The target was a protein from Actinoplanes that contains a mycothiol-dependent maleylpyruvate isomerase metal-binding domain, and the sequence used may represent a single domain of it. Its binding site was made of helices and adjoining loops, with a mixture of aromatic, aliphatic and charged side chains. The binder was a nanobody (VHH), numbered here sequentially along the chain, as is the target. All structures and binding effects were evaluated by computation, and none was measured.

Target sequence: MLREIDEATARLFDSLERLTDEDMRQPTLLPGWTRGHLITHLARGCGALTNLIHGLPPYVSQEVRNADIEAGAGRGAAELLADLTAANAVLRDAMAAAFDEESAGRWTAGDAFTADQAPVRRLSEVELHHVDLAVGYTANGWPAYYAGLELFEPLATWRQERLVGGGSAG

Starting nanobody sequence: QVQLQESGGGLVQAGGSLRLSCAASGSISSFDVLGWYRQAPGKQRELVAVIIAGFINYADSVKGRFTISRDNAKNTVYLQMDSLRPEDTAVYYCNADHWSYPGSEYWGQGTQVTVSS

In silico complex, binder last:
Amino acid sequence: MLREIDEATARLFDSLERLTDEDMRQPTLLPGWTRGHLITHLARGCGALTNLIHGLPPYVSQEVRNADIEAGAGRGAAELLADLTAANAVLRDAMAAAFDEESAGRWTAGDAFTADQAPVRRLSEVELHHVDLAVGYTANGWPAYYAGLELFEPLATWRQERLVGGGSAG
Amino acid sequence: QVQLQESGGGLVQAGGSLRLSCAASGSISSFDVLGWYRQAPGKQRELVAVIIAGFINYADSVKGRFTISRDNAKNTVYLQMDSLRPEDTAVYYCNADHWSYPGSEYWGQGTQVTVSS
Repeated sequence: MLREIDEATARLFDSLERLTDEDMRQPTLLPGWTRGHLITHLARGCGALTNLIHGLPPYVSQEVRNADIEAGAGRGAAELLADLTAANAVLRDAMAAAFDEESAGRWTAGDAFTADQAPVRRLSEVELHHVDLAVGYTANGWPAYYAGLELFEPLATWRQERLVGGGSAG
Repeated sequence: QVQLQESGGGLVQAGGSLRLSCAASGSISSFDVLGWYRQAPGKQRELVAVIIAGFINYADSVKGRFTISRDNAKNTVYLQMDSLRPEDTAVYYCNADHWSYPGSEYWGQGTQVTVSS
């Protein structure tokens, strides 16, 4: 699990380091979000999962989360990448302290999100949103490990939607 | 698309209790955020109670008096309101969201709660 997250993150950064400031202003596959929004979301998501691992609420509030994403979205490529790099390093350390390769692949069914779900959630966030960035990475590029990974909802549905070319209609 | 419908509002005397229900047309187990908001006349909509990734938070004004809960099998979110006060008078709205998707919020139409002195 943790090696797969590292490899997925490296592929994401390979795509992102080629983007200019203007590229960061361009739309993603997510309505109303630019690449700046989505990269900021991925960075704030690191902090949220780090909090969850430490037994803390992932966010103060939905309103604060949304405001943080909007405030960060207009930054240039260098600032966006520095933020995501730093945030990812903090989450990676938290996951390494809490899990080993075996335990990182195990999660408890139940409440929507528990600390033991954080590694599977992170891998899914990276792979799903790498597709959403619209930078030439598609579901066909997913490793067999992620494509075949057992997922809890809503991650299983979101993965399936990207496989069938937008078959997300309920 | 999920539709949310609130029920259980009404007129109640101060010190009384009400239980609000929010029925979803689909599964609620997949939402990262389930919450209750309220809007009094001439005021902005404010958070009352929220479940974020299994963590519960309350507005200070209702803490100890209100309880949010969920029943995934019934696709329903509840707000138990005890020790009601006239300042709790508002339209109460149910909210559901995903933190991986922008603009993925769902809102109910609201239910009126009126607390008389």

## Trial 1: position 101

Following the replacement of Tyr101 to Asp in the binder's CDR3, the complex showed impaired predicted binding. The tyrosine had rested against target Leu30, Trp158 and Arg162 and formed a hydrogen bond with Arg162. Aspartate only grazed the site and formed no salt bridge with that arginine, suggesting that it was too short to make up for the ring. The starting design remained the running best.

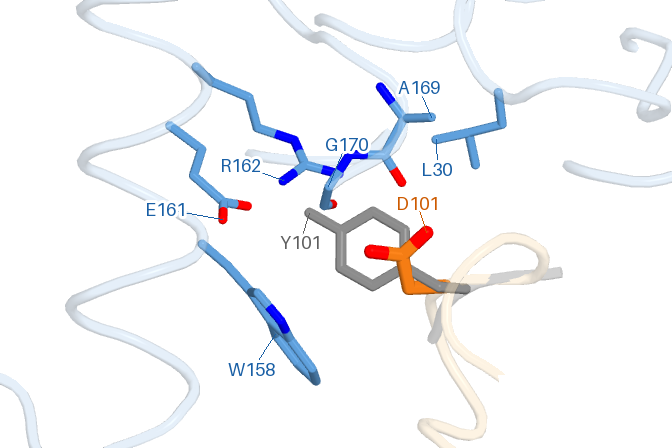
Tyr101 to Asp near target Leu30, Trp158 and Arg162, with the old side chain in gray, the new one in orange and target residues in blue. The close-ups each come from a single predicted structure, whose polar contacts are dashed; some don't hold up in repeat predictions, and the text doesn't count them.

## Trial 2: positions 54 and 100

When the binder took on Gly54 to Pro in CDR2 and Ser100 to Asp in CDR3, its predicted engagement with the target was enhanced. Glycine had made no consistent contact, whereas proline lay against target Gln117 and Phe152. Serine had formed hydrogen bonds with target Glu125 and, through backbone, His129. Aspartate bonded to His41 and His129, although it sat near the like charge of Glu125.

The pose also shifted, bringing binder Ser29 against target Thr157 and giving Ser30 a backbone hydrogen bond to target Trp158. Added nonpolar contact and new polar bonds may both have helped, but their effects could not be separated. Both replacements entered the running best.

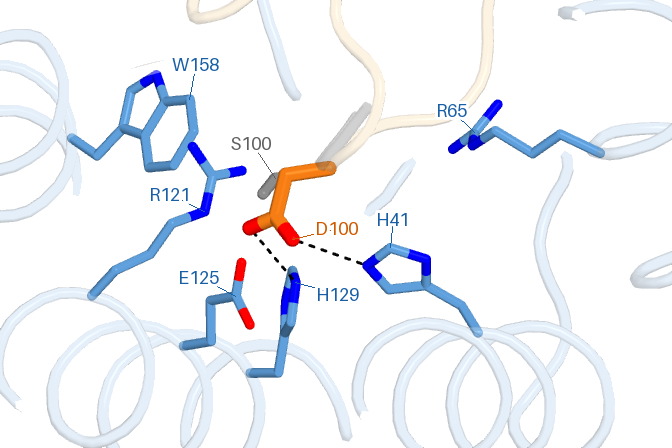
Ser100 to Asp, with target His41, Glu125, His129 and Trp158.

## Trial 3: position 101

Introduced into the running best, Tyr101 to His was predicted to impair binding. The smaller ring still touched target Leu30 and Trp158, but it lost the packing and hydrogen bond with Arg162 and a backbone hydrogen bond to Arg65. An aromatic ring alone therefore seemed insufficient, perhaps because a polar group had to extend farther. Tyrosine was retained.

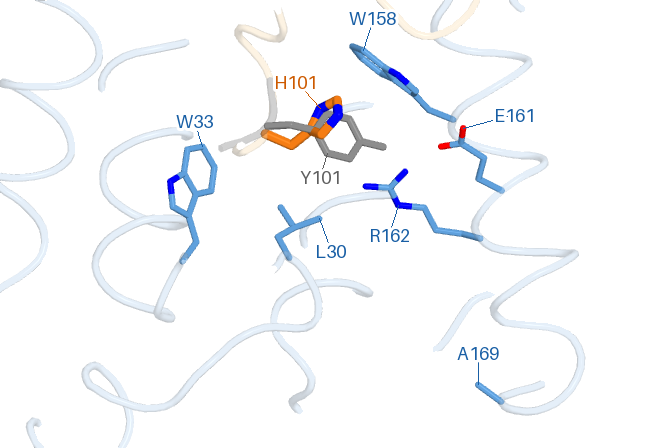
Tyr101 to His, with target Leu30, Trp158 and Arg162.

## Trial 4: positions 100 and 102

After Asp100 to Ile and Pro102 to Trp, both in CDR3, the complex showed weaker predicted binding. Isoleucine kept contact with target Trp158, but its hydrocarbon side chain could not reproduce the aspartate's hydrogen bonds to His41 and His129. Proline had lain against target Leu30 and Trp33, while tryptophan kept Trp33 and exchanged Leu30 for Asn66 and Glu70. Either the lost polar bonds or the loss of proline's constraint on the loop could have been responsible. Neither replacement was kept.

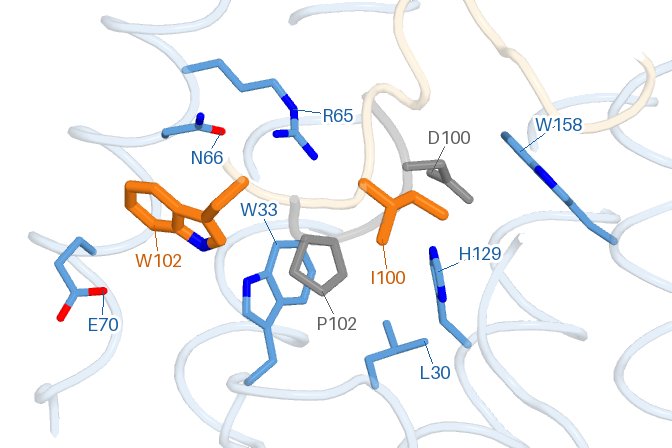
Asp100 to Ile and Pro102 to Trp, with target Leu30, Trp33, Asn66, Glu70, His129 and Trp158.

## Trial 5: positions 30 and 102

With Ser30 to Leu in CDR1 and Pro102 to Gly in CDR3, the binder's predicted engagement was greatly impaired. The backbone hydrogen bond from position 30 to target Trp158 disappeared, and leucine merely brushed Trp158 and Glu161. Glycine gave up the proline's packing against target Leu30 and scarcely reached Trp33. The pose moved as well, and binder Tyr101 lost target Leu30. The pair had plausibly loosened two loops at once, and the running best was unchanged.

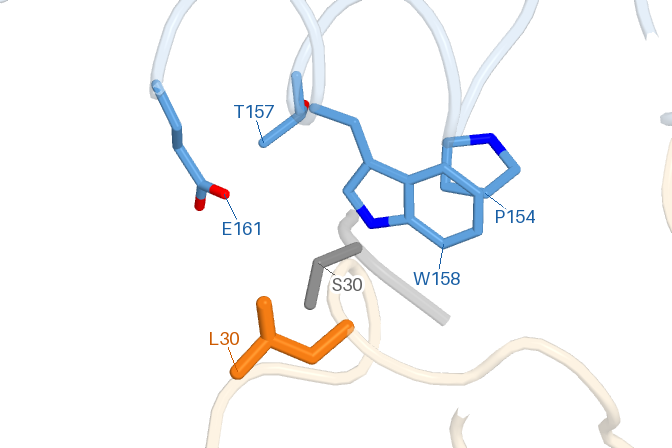
Ser30 to Leu, with target Pro154, Thr157, Trp158 and Glu161.

## Trial 6: position 101

In this binder, Tyr101 to Arg improved predicted binding. Arginine kept the contact with target Leu30 and formed a salt bridge with Glu161, while giving up the tyrosine's packing on Trp158 and its hydrogen bonds to Arg65 and Arg162. It also came close to the positive charge of Arg162. However, binder Asp100 left target His41 and Glu125 and formed its own salt bridge with Arg162, near Glu161.

Two adjacent binder residues thus faced two target residues of complementary charge, which probably offset the repulsions. Aspartate and histidine at 101 had lacked this combination of length and positive charge. Arg101 joined the running best.

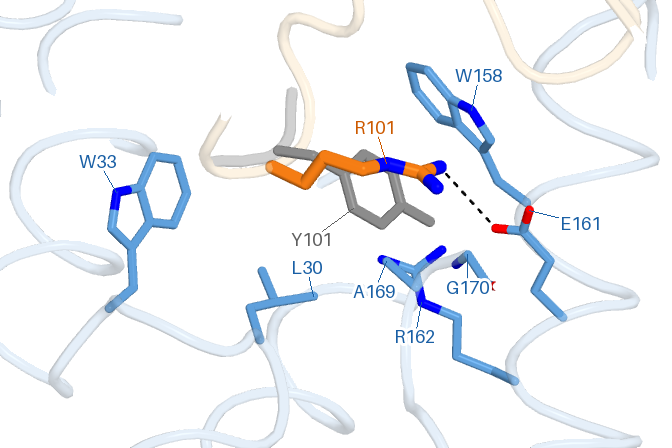
Tyr101 to Arg, with target Leu30, Trp158, Glu161 and Arg162.

## Trial 7: positions 99 and 101

Following Trp99 to Ile and Arg101 to Leu in CDR3, the complex showed a large fall in predicted binding. Tryptophan had contacted target His41, Pro58, Tyr59, Gln62 and Arg65, of which isoleucine kept only Arg65. Leucine could not form the salt bridge with target Glu161 and hardly touched Leu30. Binder Asp97 and His98 gained contacts with target Arg65 and Trp158, respectively, but these apparently did not compensate for removing a broad ring and a charge together. The pair was discarded.

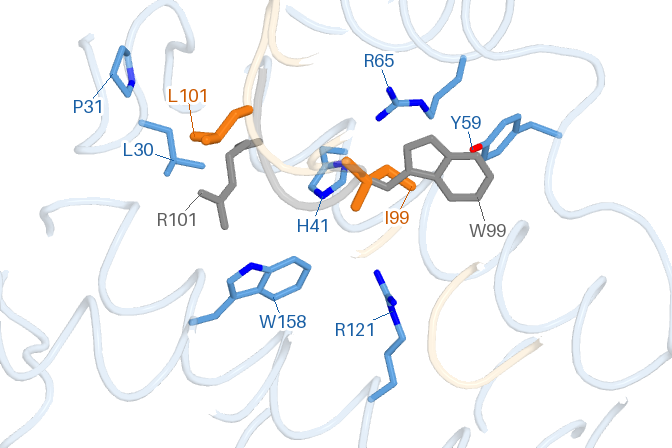
Trp99 to Ile and Arg101 to Leu, with target Leu30, His41, Tyr59 and Arg65.

## Trial 8: positions 54 and 100

Once the binder carried Pro54 to Gly and Asp100 to Phe, its engagement was expected to be much poorer. The return to glycine removed the CDR2 contacts with target Gln117 and Phe152. Phenylalanine packed against target Leu49, Glu125 and Trp158 and made a backbone hydrogen bond to His129, but the salt bridge with Arg162 was gone. In the shifted pose, binder Ser29 and Ser30 also lost their hydrogen bonds. The added aromatic packing seemed unable to cover these combined losses, and Pro54 and Asp100 stayed.

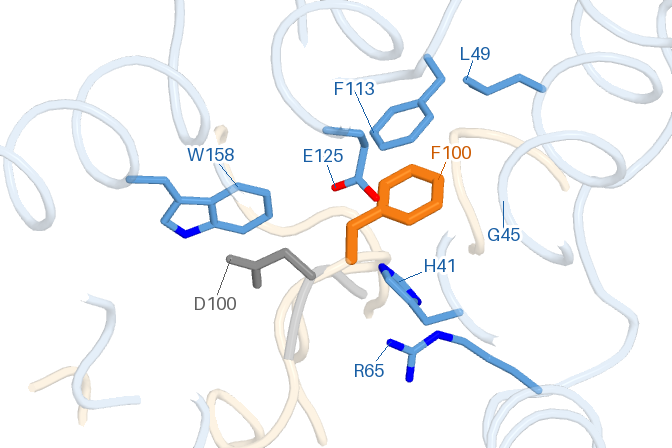
Asp100 to Phe, with target Leu49, Glu125 and Trp158.

## Trial 9: position 103

On its own, Gly103 to Pro in CDR3 impaired predicted binding. Glycine had only skimmed target Asn66, whereas proline packed against it, so the contacts did not explain the result. A second proline directly after binder Pro102 may have restricted the loop unfavorably. Glycine was retained.

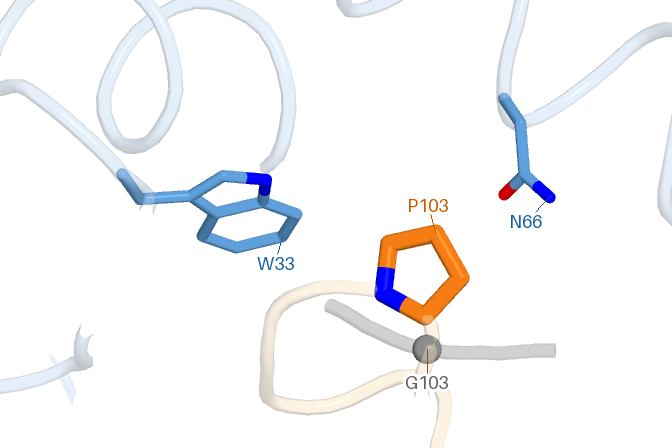
Gly103 to Pro, with target Trp33 and Asn66.

## Trial 10: positions 30 and 55

After Ser30 to Asp in CDR1 and Phe55 to Trp in CDR2, the modelled complex showed impaired binding. Aspartate kept the backbone hydrogen bond to target Trp158 but placed a negative charge near Glu161. Phenylalanine had packed against target Leu49, Leu52 and Trp107, while the larger tryptophan kept Leu52 and otherwise lay against Pro57 and Pro58. Binder Asp100 also lost its salt bridge with target Arg162. Charge repulsion and displacement of the ring were both plausible causes, and neither replacement was carried forward.

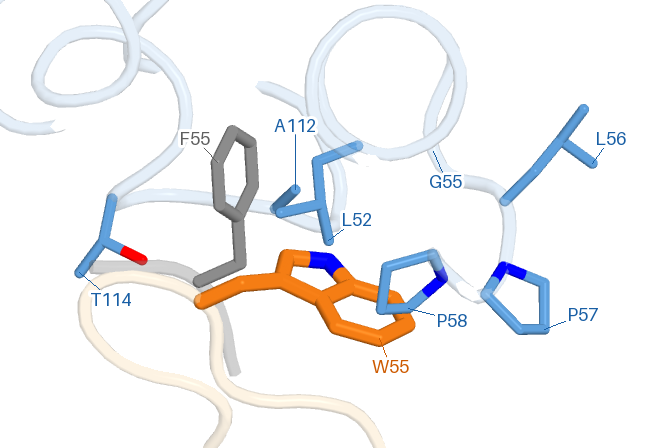
Phe55 to Trp, with target Leu52, Pro57 and Pro58.

## Trial 11: positions 29 and 54

When the binder took on Ser29 to Phe in CDR1 and Pro54 to Leu in CDR2, its predicted engagement dropped sharply. Phenylalanine exchanged the serine's hydrogen bond with target Thr157 for packing on Glu153. Leucine kept target Gln117 but touched Phe113 in place of Phe152. On either side of it, binder Ala53 lost a backbone hydrogen bond to target Arg121 and binder Phe55 lost target Leu49. This suggested a disturbed CDR2, although a contribution from position 29 could not be excluded. The running best stood.

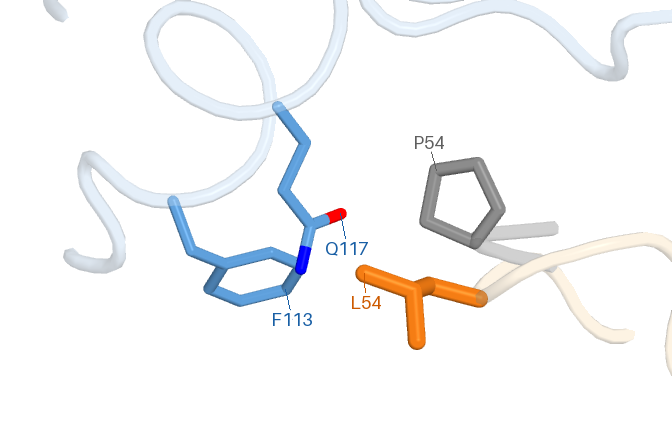
Pro54 to Leu, with target Phe113 and Gln117 and the old binder superimposed on the new pose.

## Trial 12: positions 29 and 32

Introduced together in CDR1, Ser29 to Asn and Asp32 to Gly were predicted to improve binding. Asparagine left target Thr157 and packed against Glu153. Glycine gave up the aspartate's salt bridge with target Arg121 and kept only faint contact with Arg121, Pro154 and Trp158.

These local losses did not account for the improvement, but CDR2 gained contacts. Binder Ile52 reached target Tyr59, Ala53 reached target Phe113, and Asn57 formed a hydrogen bond with the backbone of target Gly55. The altered CDR1 may have let the neighboring loop settle more closely. Both replacements entered the running best, with their separate contributions unknown.

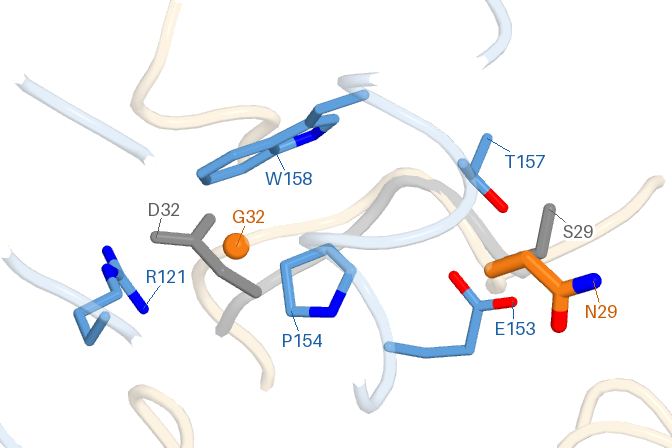
Ser29 to Asn and Asp32 to Gly, with target Arg121, Glu153, Pro154, Thr157 and Trp158.

## Trial 13: position 54

Following Pro54 to Phe, the complex showed severely impaired predicted binding. Proline had by then nestled among target Phe113, Gln117, Ala118, Arg121 and Phe152. Phenylalanine kept Phe113 and Arg121 and reached Leu155, but lost the others, while binder Ile52 and Ala53 also lost packing. This single replacement suggested that the site suited a compact residue with a constrained backbone, consistent with the earlier pairs containing glycine or leucine. Proline was kept.

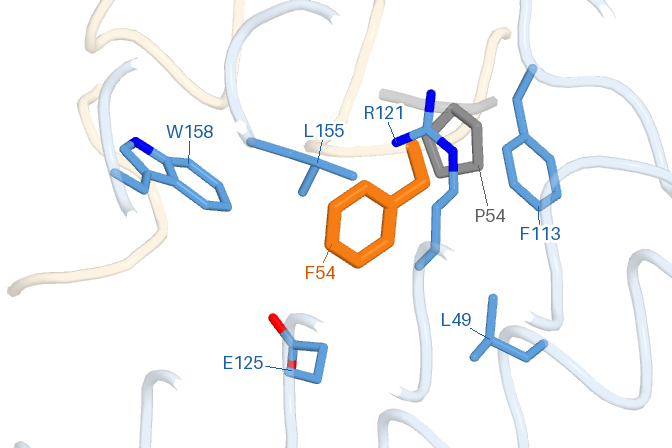
Pro54 to Phe, with target Phe113, Arg121 and Leu155 and the old binder superimposed on the new pose.

## Trial 14: position 95

With Asn95 to Asp in CDR3, the binder's predicted engagement was essentially preserved. Asn95 had formed a hydrogen bond with target Gln62 in the starting design, but at this stage neither side chain made a persistent contact. The added charge presumably had little to act on, and the running best kept asparagine.

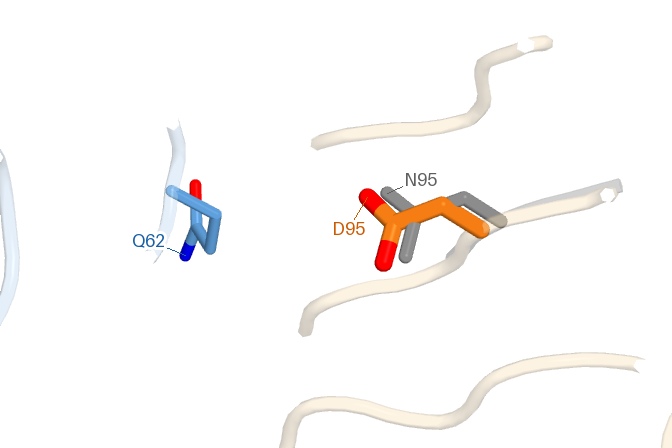
Asn95 to Asp, with target Gln62.

## Trial 15: positions 57 and 99

In combination, Asn57 to Phe in CDR2 and Trp99 to Tyr in CDR3 had little effect on predicted binding. Asparagine had touched target Leu52 and formed hydrogen bonds with the backbone of Gly55 and Leu56. Phenylalanine instead lay along target Gly55, Leu56 and Pro57. Tyrosine kept the tryptophan's contacts with target His41, Arg65 and Trp158, but lost Gly45, Ala48, Tyr59, Arg121 and a hydrogen bond to Glu125. Both replacements may have been tolerated, or one may have offset the other. Neither was adopted.

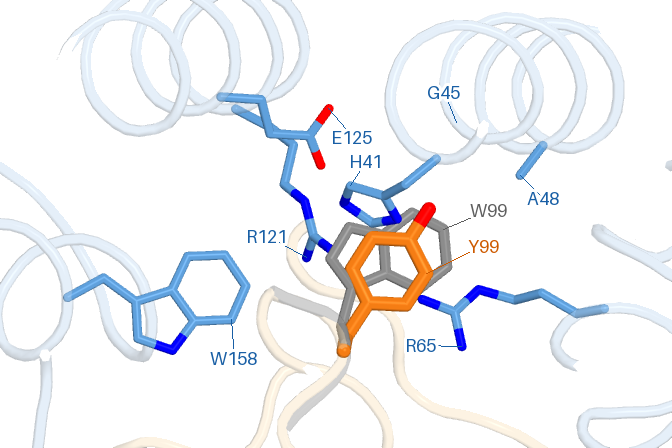
Trp99 to Tyr, with target His41, Arg65, Glu125 and Trp158.

## Trial 16: positions 30 and 99

After Ser30 to Asp and Trp99 to Ile, the complex showed reduced predicted binding. Aspartate kept the backbone hydrogen bond to target Trp158 and touched Thr157, but again approached the like charge of Glu161. Of the tryptophan's many target partners, isoleucine retained only Arg65 and Trp158. Binder Asp97 also lost its salt bridge with target Arg65. Repulsion and a less well filled site may both have contributed, and the pair was not kept.

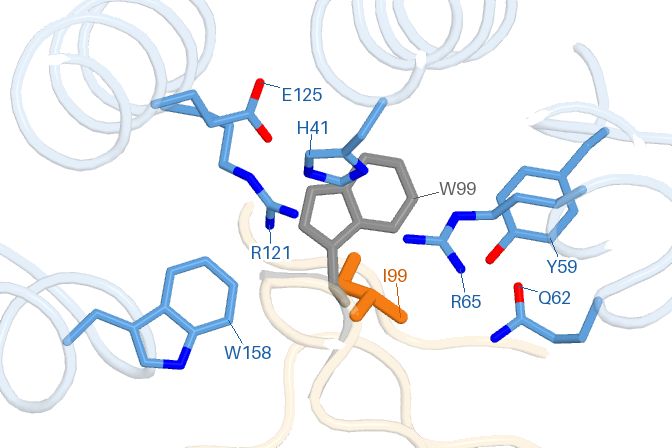
Trp99 to Ile, with target His41, Tyr59, Arg65, Arg121, Glu125 and Trp158.

## The resulting design and the target's preferences

The best design overall came from trial 12 and carried Ser29 to Asn, Asp32 to Gly, Gly54 to Pro, Ser100 to Asp and Tyr101 to Arg. Its predicted binding was far better than that of the starting nanobody, and its interface was modelled with confidence.

Final nanobody sequence: QVQLQESGGGLVQAGGSLRLSCAASGSINSFGVLGWYRQAPGKQRELVAVIIAPFINYADSVKGRFTISRDNAKNTVYLQMDSLRPEDTAVYYCNADHWDRPGSEYWGQGTQVTVSS

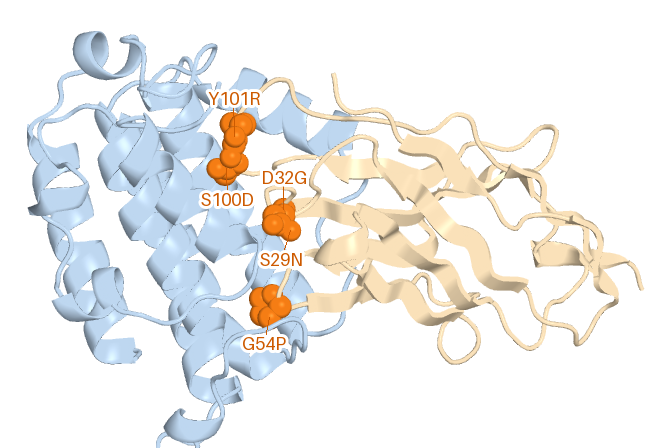
The whole final complex, with the target in pale blue, the binder in pale orange and the side chains that differ from the start as orange spheres.

The predictions favored an interface carried mainly by CDR2 and CDR3, with the clearest evidence at binder positions 54 and 101. Position 54 suited a compact proline among target Phe113, Gln117 and Phe152, and position 101 a long, positive arginine facing target Glu161. Evidence from paired replacements also pointed to aspartate at 100 opposite target Arg162, an aromatic residue at 99 between target His41, Arg65 and Trp158, phenylalanine at 55 against target Leu49 and Leu52, and proline at 102 against target Trp33. In CDR1, the predictions favored serine at 30 and the combination of Asn29 with Gly32.

The clearest choices to avoid were phenylalanine at 54, aspartate or histidine at 101, and proline at 103. Aspartate or leucine at 30, isoleucine at 99 and hydrophobic residues at 100 also appeared only in designs predicted to bind less well, though always alongside another replacement. Overall, the predictions favored matched shape and paired charges over added hydrophobic bulk.